Interviewer: The target is the ribonuclease VapC from Planctomycetota: MAGMLLDTNHLSAAINPVSRLRERLYQARRSGIRLGTCVPVLCELEAGIQSSKREASYRQQLKHLFKHVRLWPLDPEVARAYGGVWLDLKKKGRVLSQVDLMLAALAKLKNLTILTNDKDFAALPDIRTENWLS

The starting design is a 64-residue minibinder: MKLTKKEKEKKAEKARKFFEKVAERIKELYDIDKGDKESRDQYEQYKESLKFYFALQLYKIFNN

The predicted pose of the binder on its target:
Amino acid sequence: MAGMLLDTNHLSAAINPVSRLRERLYQARRSGIRLGTCVPVLCELEAGIQSSKREASYRQQLKHLFKHVRLWPLDPEVARAYGGVWLDLKKKGRVLSQVDLMLAALAKLKNLTILTNDKDFAALPDIRTENWLS
Amino acid sequence: MKLTKKEKEKKAEKARKFFEKVAERIKELYDIDKGDKESRDQYEQYKESLKFYFALQLYKIFNN
Repeated sequence: MAGMLLDTNHLSAAINPVSRLRERLYQARRSGIRLGTCVPVLCELEAGIQSSKREASYRQQLKHLFKHVRLWPLDPEVARAYGGVWLDLKKKGRVLSQVDLMLAALAKLKNLTILTNDKDFAALPDIRTENWLS
Repeated sequence: MKLTKKEKEKKAEKARKFFEKVAERIKELYDIDKGDKESRDQYEQYKESLKFYFALQLYKIFNN
């Protein structure tokens, strides 16, 4: 079954009360697509929410969203995939942030599509990406 | 530019406090304290993921 791995921008957009992304995600979930993210992305979002005057509202929206969004575990297999992606990029003279490297490793290992608008993932042609914010 | 040992230790303590807060947020997101055995087992997996990511941050702090 297909799965979508949300980056920080997509997760942030999904808790925005004026965003249409949340309905698109719920329709994908109802069609059998697995939705998830990972601990590094959640850490980035937490840092952003803590600085917001709308913190309480965002936390309520996040709680509702996470009834449908899983956290993909980070384990030794993911760690090996992370190292592999890092080495591949190093050979190509390319870089990704640590969070984006984690997303790439998970996507490769679990055969997931990353929801992102970051074009730097183009350096990894084996990894599928889609931009649902455009 | 390299950080002093004291600066590295201060960064590590700040990171630890942040990761403790994220662990509490995960409990809230998935209602762990009100959940069944399956929910608590799943939370243990999330805690292991958080420990792994935190260890990676510590490694970067002390090897820069």

Where do they meet?

Designer: The binder's first helix lies along target Leu42, Cys43 and Glu46, reaching Phe66 and Leu71. Its second covers target Val39, Pro40 and Leu74, reaching Gln98. All the structures and effects here are computed predictions of that interface, not measurements.

Interviewer: What about changing binder tyrosine 30 to phenylalanine and tyrosine 53 to phenylalanine?

Designer: Tyr30 touches target Phe66 and Leu71 and hydrogen-bonds to Val69's backbone; Tyr53 touches target Val39, Pro40, Cys43 and Gln98. The pair is predicted to boost binding and becomes the current lead. Phe30 keeps Phe66 and Leu71, while Phe53 keeps Pro40 and Cys43. These largely nonpolar patches may prefer rings without hydroxyls, though neither mutation can be credited alone.

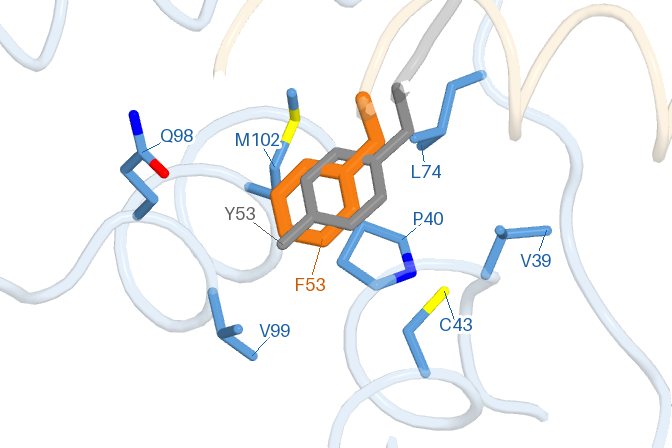
Tyrosine 53 to phenylalanine near target Val39, Pro40 and Cys43, with the old side chain gray, the new orange and target residues blue. Dashes in these pictures mark polar contacts in a single prediction; only those that persist from model to model count as bonds in the text.

Interviewer: And leucine 29 to methionine, leucine 50 to glycine and lysine 60 to asparagine?

Designer: Leu29 nestles among target Leu62, Lys63 and Phe66, Leu50 meets target Val39, and Lys60 grazes target Gln98. This mutant is predicted to diminish binding sharply. No reliable arrangement emerges, so its contacts are unknown. Glycine may both remove packing and destabilize the second helix.

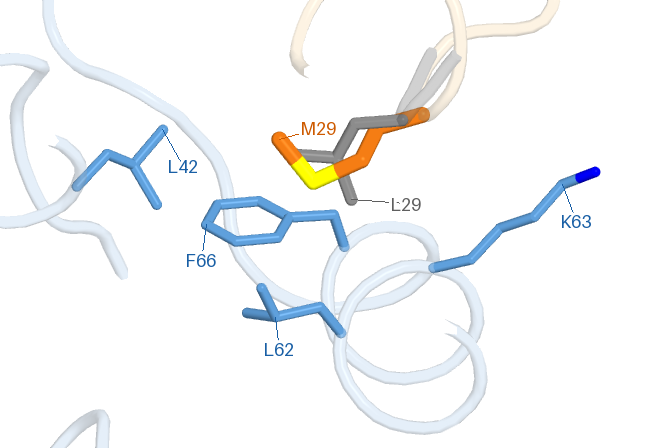
Leucine 29 to methionine, with target Leu42, Leu62, Lys63 and Phe66.

Interviewer: Suppose we take leucine 50 to alanine, glutamine 57 to phenylalanine and lysine 60 to glutamate?

Designer: Leu50 covers target Val39; Gln57 hydrogen-bonds to target Gln98, which Lys60 skims. Predicted binding diminishes greatly. Glu60 gains a hydrogen bond to Gln98, but Phe57 loses one, and Ala50 hardly reaches Val39. Lost nonpolar bulk plausibly contributes.

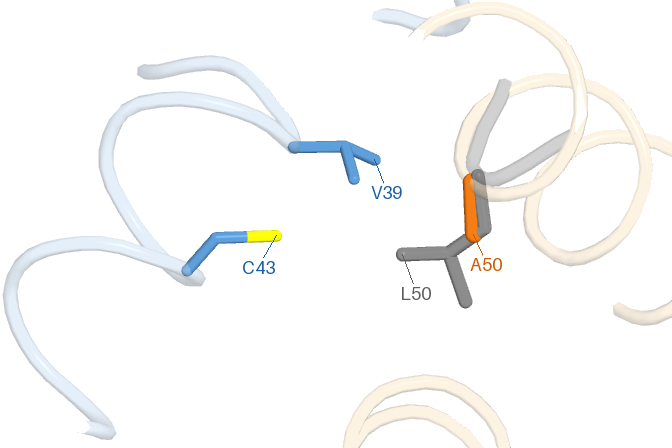
Leucine 50 to alanine, with target Val39 and Cys43.

Interviewer: How about isoleucine 26 to valine with phenylalanine 30 to tyrosine?

Designer: Ile26 rests on target Leu42, and Phe30 on target Phe66 and Leu71. Together the mutations are predicted to diminish binding substantially. Val26 has no lasting contact and Tyr30 keeps only Leu71, which probably loosens this end of the first helix.

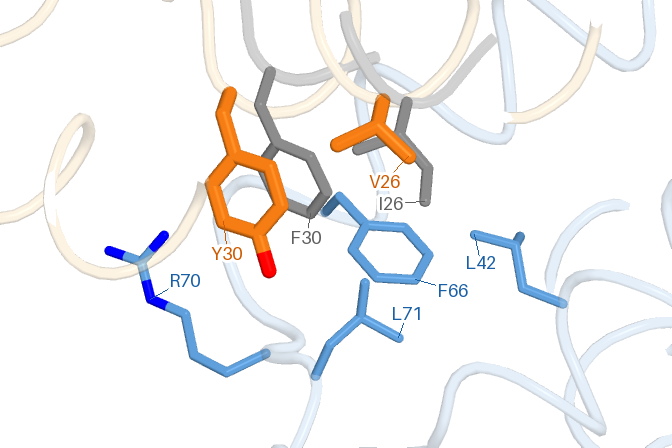
Isoleucine 26 to valine and phenylalanine 30 to tyrosine, with target Leu42, Phe66 and Leu71.

Interviewer: Valine 22 to leucine, phenylalanine 30 to alanine and aspartate 31 to valine?

Designer: Val22 touches target Cys43 and Glu46, Phe30 covers Phe66 and Leu71, and loop residue Asp31 forms a salt bridge with target Lys63. Binding is predicted to diminish steeply. Leu22 adds target Leu42, but Ala30 and Val31 lose contact. Giving up the ring and salt bridge likely outweighs that gain.

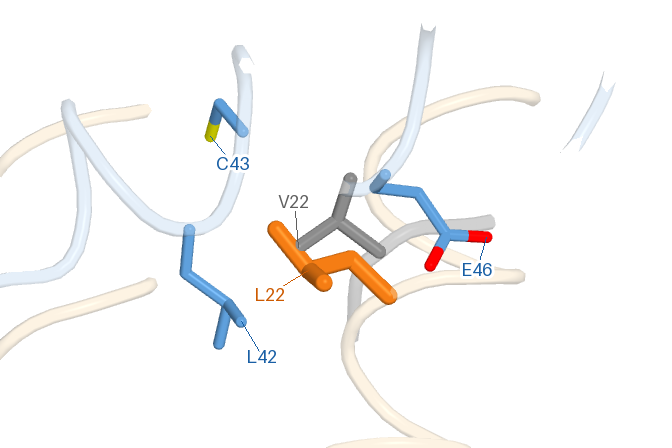
Valine 22 to leucine, with target Leu42, Cys43 and Glu46.

Interviewer: What happens with arginine 25 to isoleucine, glutamate 48 to phenylalanine and lysine 60 to glutamate?

Designer: Arg25 lies against target Glu46 and pairs with Glu55, but crowds the target's positively charged Arg59. Glu48 has no stable contact, and Lys60 brushes target Gln98. This combination is predicted to boost binding, making it the current lead. Ile25 still packs against Glu46 and Arg59, Phe48 reaches target Leu74, Asp75 and Pro76, and Glu60 remains marginal. Relieved repulsion and extra buried surface could both help.

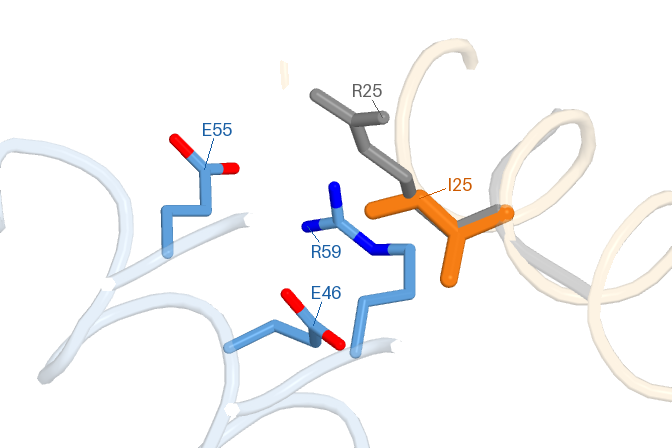
Arginine 25 to isoleucine, with target Glu46, Glu55 and Arg59.

Interviewer: Then phenylalanine 18 to threonine, lysine 34 to leucine and leucine 56 to valine?

Designer: Phe18 spans target Cys43, Glu46, Ala47 and Gln50. Lys34 is off the interface, and Leu56 touches target Tyr82, with a backbone hydrogen bond to Gln98. Predicted binding is about unchanged, so the current lead stays. Thr18 retains only Cys43, while Val56 adds packing on target Gln98 and Met102, perhaps compensating.

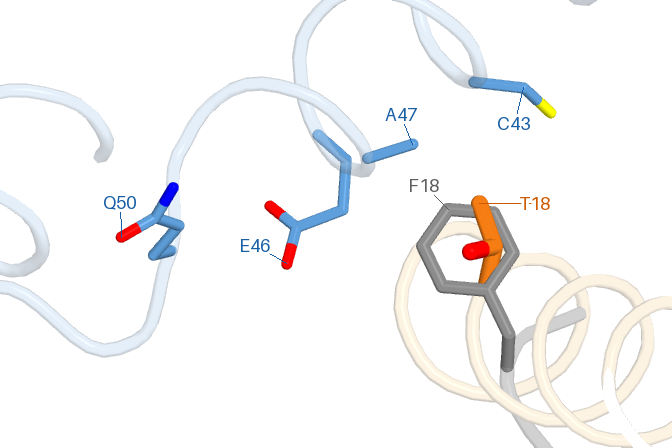
Phenylalanine 18 to threonine, with target Cys43, Glu46, Ala47 and Gln50.

Interviewer: And phenylalanine 18 to threonine with aspartate 36 to asparagine and serine 39 to aspartate?

Designer: Of these binder residues, only Phe18 holds the target, from Cys43 to Gln50. The mutant is predicted to diminish binding. Thr18 reaches just Cys43 and Glu46, and the others still touch nothing, so the ring's loss may go uncompensated here.

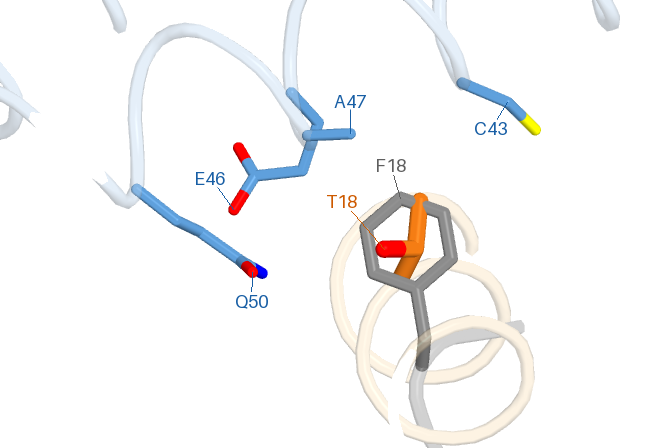
Phenylalanine 18 to threonine, beside target Cys43, Glu46, Ala47 and Gln50.

Interviewer: What of lysine 11 to arginine, phenylalanine 18 to threonine and lysine 21 to glycine?

Designer: Lys11 makes no lasting contact, Phe18 covers the same patch, and Lys21 forms a salt bridge with target Glu55. Predicted binding diminishes. Arg11 stays clear, Thr18 loses target Gln50, and Gly21 forfeits the bridge and may weaken the helix.

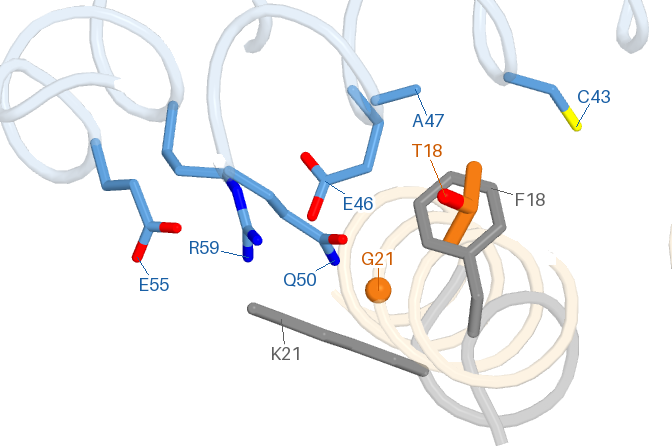
Phenylalanine 18 to threonine and lysine 21 to glycine, with target Cys43, Glu46, Gln50 and Glu55.

Interviewer: Phenylalanine 18 to aspartate, plus glutamate 28 to leucine?

Designer: Phe18 lies partly against target Glu46, and Glu28's backbone hydrogen-bonds to target Lys63. These are predicted to diminish binding markedly. Asp18 touches only target Ala47, and Leu28 packs against Lys63 without the hydrogen bond. A small acid near Glu46 probably adds repulsion to lost packing.

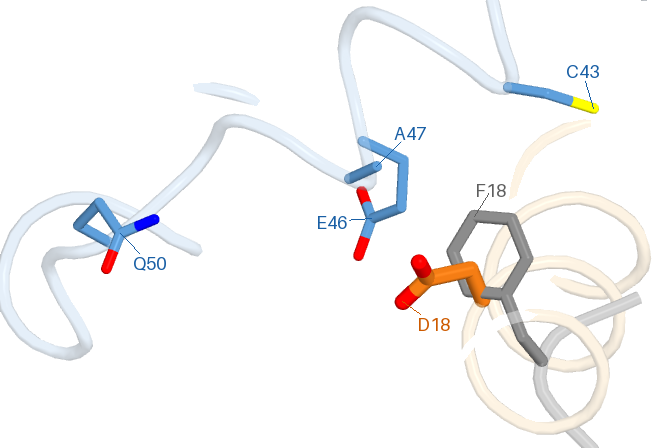
Phenylalanine 18 to aspartate, with target Cys43, Glu46, Ala47 and Gln50.

Interviewer: How do lysine 21 to arginine and aspartate 31 to serine fare?

Designer: The old residues form salt bridges with target Glu55 and Lys63, respectively. Predicted binding holds roughly level, and the current lead remains. Arg21 keeps its bridge, though close to target Arg59. Ser31 loses contact, suggesting that the Lys63 bridge is dispensable.

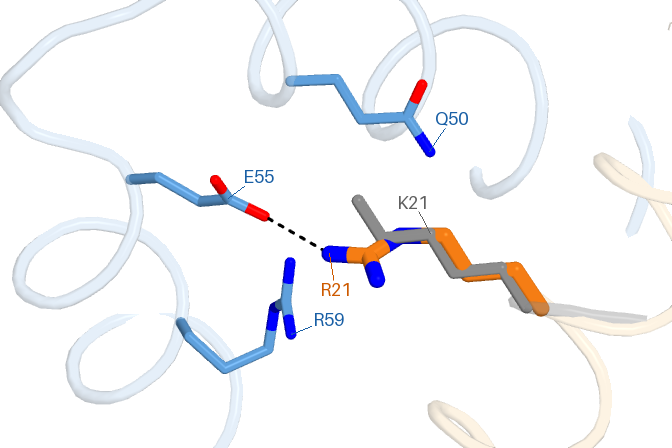
Lysine 21 to arginine, with target Gln50, Glu55 and Arg59.

Interviewer: And phenylalanine 18 to methionine with leucine 50 to methionine?

Designer: Phe18 stretches from target Cys43 to Gln50, and Leu50 sits on target Val39. The mutant is predicted to diminish binding. Met18 keeps only Cys43, and Met50 scarcely meets Val39. Both are still hydrophobic, so shape seems to matter too.

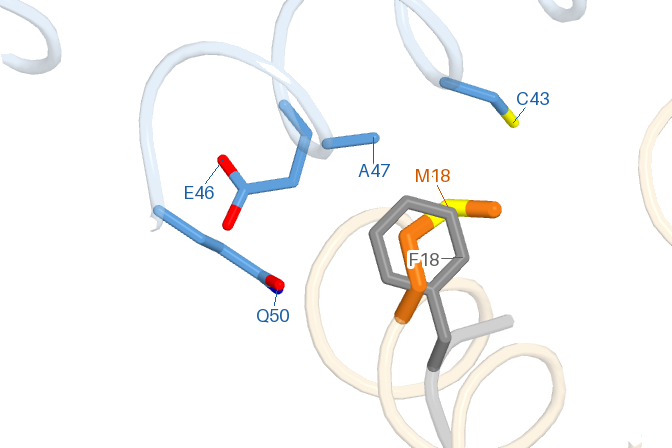
Phenylalanine 18 to methionine, with target Cys43, Glu46, Ala47 and Gln50.

Interviewer: What about glutamate 28 to phenylalanine and leucine 56 to glutamine?

Designer: Their backbones hydrogen-bond to target Lys63 and Gln98, respectively, and Leu56 touches target Tyr82. Little change in binding is predicted, so neither is kept. Both bonds survive, Phe28 packs against target Arg59 and Lys63, and Gln56 adds target Met102. The contacts don't explain why this brings no gain.

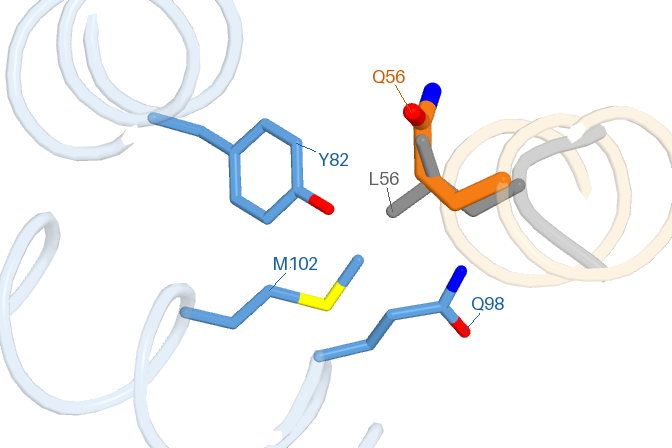
Leucine 56 to glutamine, with target Tyr82, Gln98 and Met102.

Interviewer: Lysine 21 to glycine, tyrosine 46 to glutamine and phenylalanine 52 to leucine?

Designer: Lys21 pairs with target Glu55. Tyr46 touches target Val39, Leu71 and Pro73, hydrogen-bonding to Leu71's backbone, and Phe52 covers target Leu74, Ala79, Tyr82 and Met102. Binding is predicted to diminish. Gly21 loses contact, Gln46 keeps the hydrogen bond but loses Val39, and Leu52 misses Tyr82 and Met102. The smaller side chains probably cover too little.

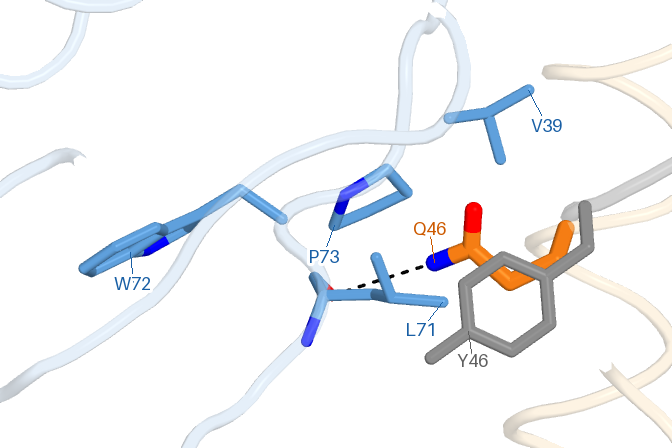
Tyrosine 46 to glutamine, with target Val39, Leu71 and Pro73.

Interviewer: Suppose we change phenylalanine 18 to tyrosine, phenylalanine 53 to tryptophan and glutamate 60 to lysine?

Designer: Phe18 occupies the target's Cys43 to Gln50 patch, Phe53 touches target Pro40, Cys43 and Val99, and Glu60 skims target Gln98. This is predicted to diminish binding. Yet Tyr18 hydrogen-bonds to the backbone of Cys43 and Ala47, Trp53 adds Gln98 and Met102, and Lys60 stays marginal. Binder Tyr46 loses target Val39, so the larger rings may disturb the fit.

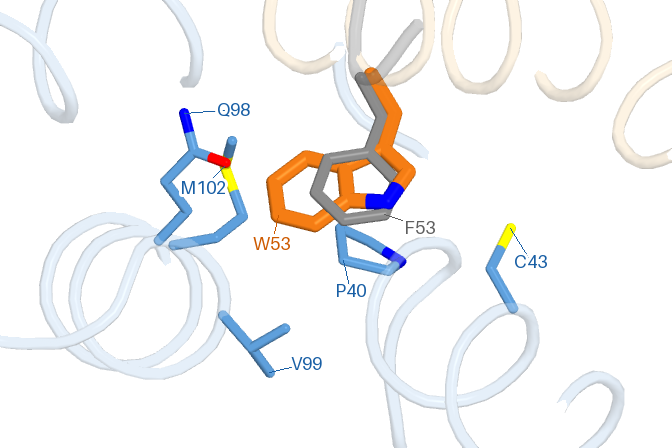
Phenylalanine 53 to tryptophan, with target Pro40, Cys43, Gln98, Val99 and Met102.

Interviewer: And phenylalanine 30 to tryptophan, phenylalanine 53 to tyrosine and glutamate 60 to aspartate?

Designer: Phe30 meets target Phe66 and Leu71, Phe53 meets Pro40, Cys43 and Val99, and Glu60 grazes Gln98. Predicted binding diminishes severely. The replacements keep the same partners, leaving the drop largely unexplained. Binder Leu29 loses target Leu42 and binder Tyr46 loses Val39, hinting that the helices shift.

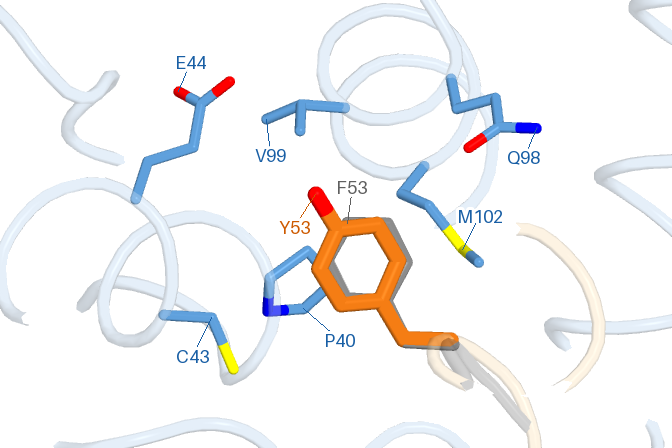
Phenylalanine 53 to tyrosine, with target Pro40, Cys43, Glu44 and Val99.

Interviewer: Which design comes out best overall?

Designer: The current lead, which carries Ile25, Phe30, Phe48, Phe53 and Glu60 and is predicted to boost binding over the start: MKLTKKEKEKKAEKARKFFEKVAEIIKELFDIDKGDKESRDQYEQYKFSLKFFFALQLYEIFNN

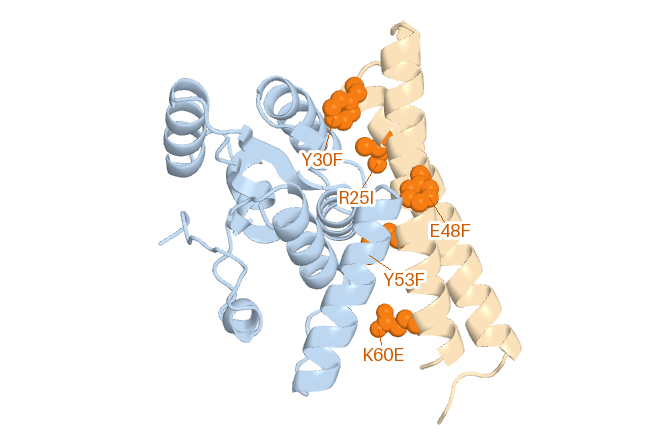
The final complex, with the target pale blue, the binder pale orange and side chains differing from the start as orange spheres.

Interviewer: So what does this target want from a binder?

Designer: The predictions favor well-fitted nonpolar side chains on both helices, although the mutations come in groups, so individual roles are inferred. On the first helix, they favor Phe18 over target Cys43 and Ala47, uncharged Ile25 beside target Arg59, Ile26 and Leu29 at target Leu42, and Phe30 against target Phe66 and Leu71. A positive residue at binder position 21 suits target Glu55. On the second, they favor Tyr46 and Leu50 at target Val39, Phe48 and Phe52 around target Leu74, and Phe53 on target Pro40 and Cys43. Binder positions 31 and 56 appear more tolerant. The predictions argue against shrinking the packing residues, putting glycine in the helices, placing an acid at binder position 18, or swapping the phenylalanines at 18, 30 and 53 for tyrosine or tryptophan.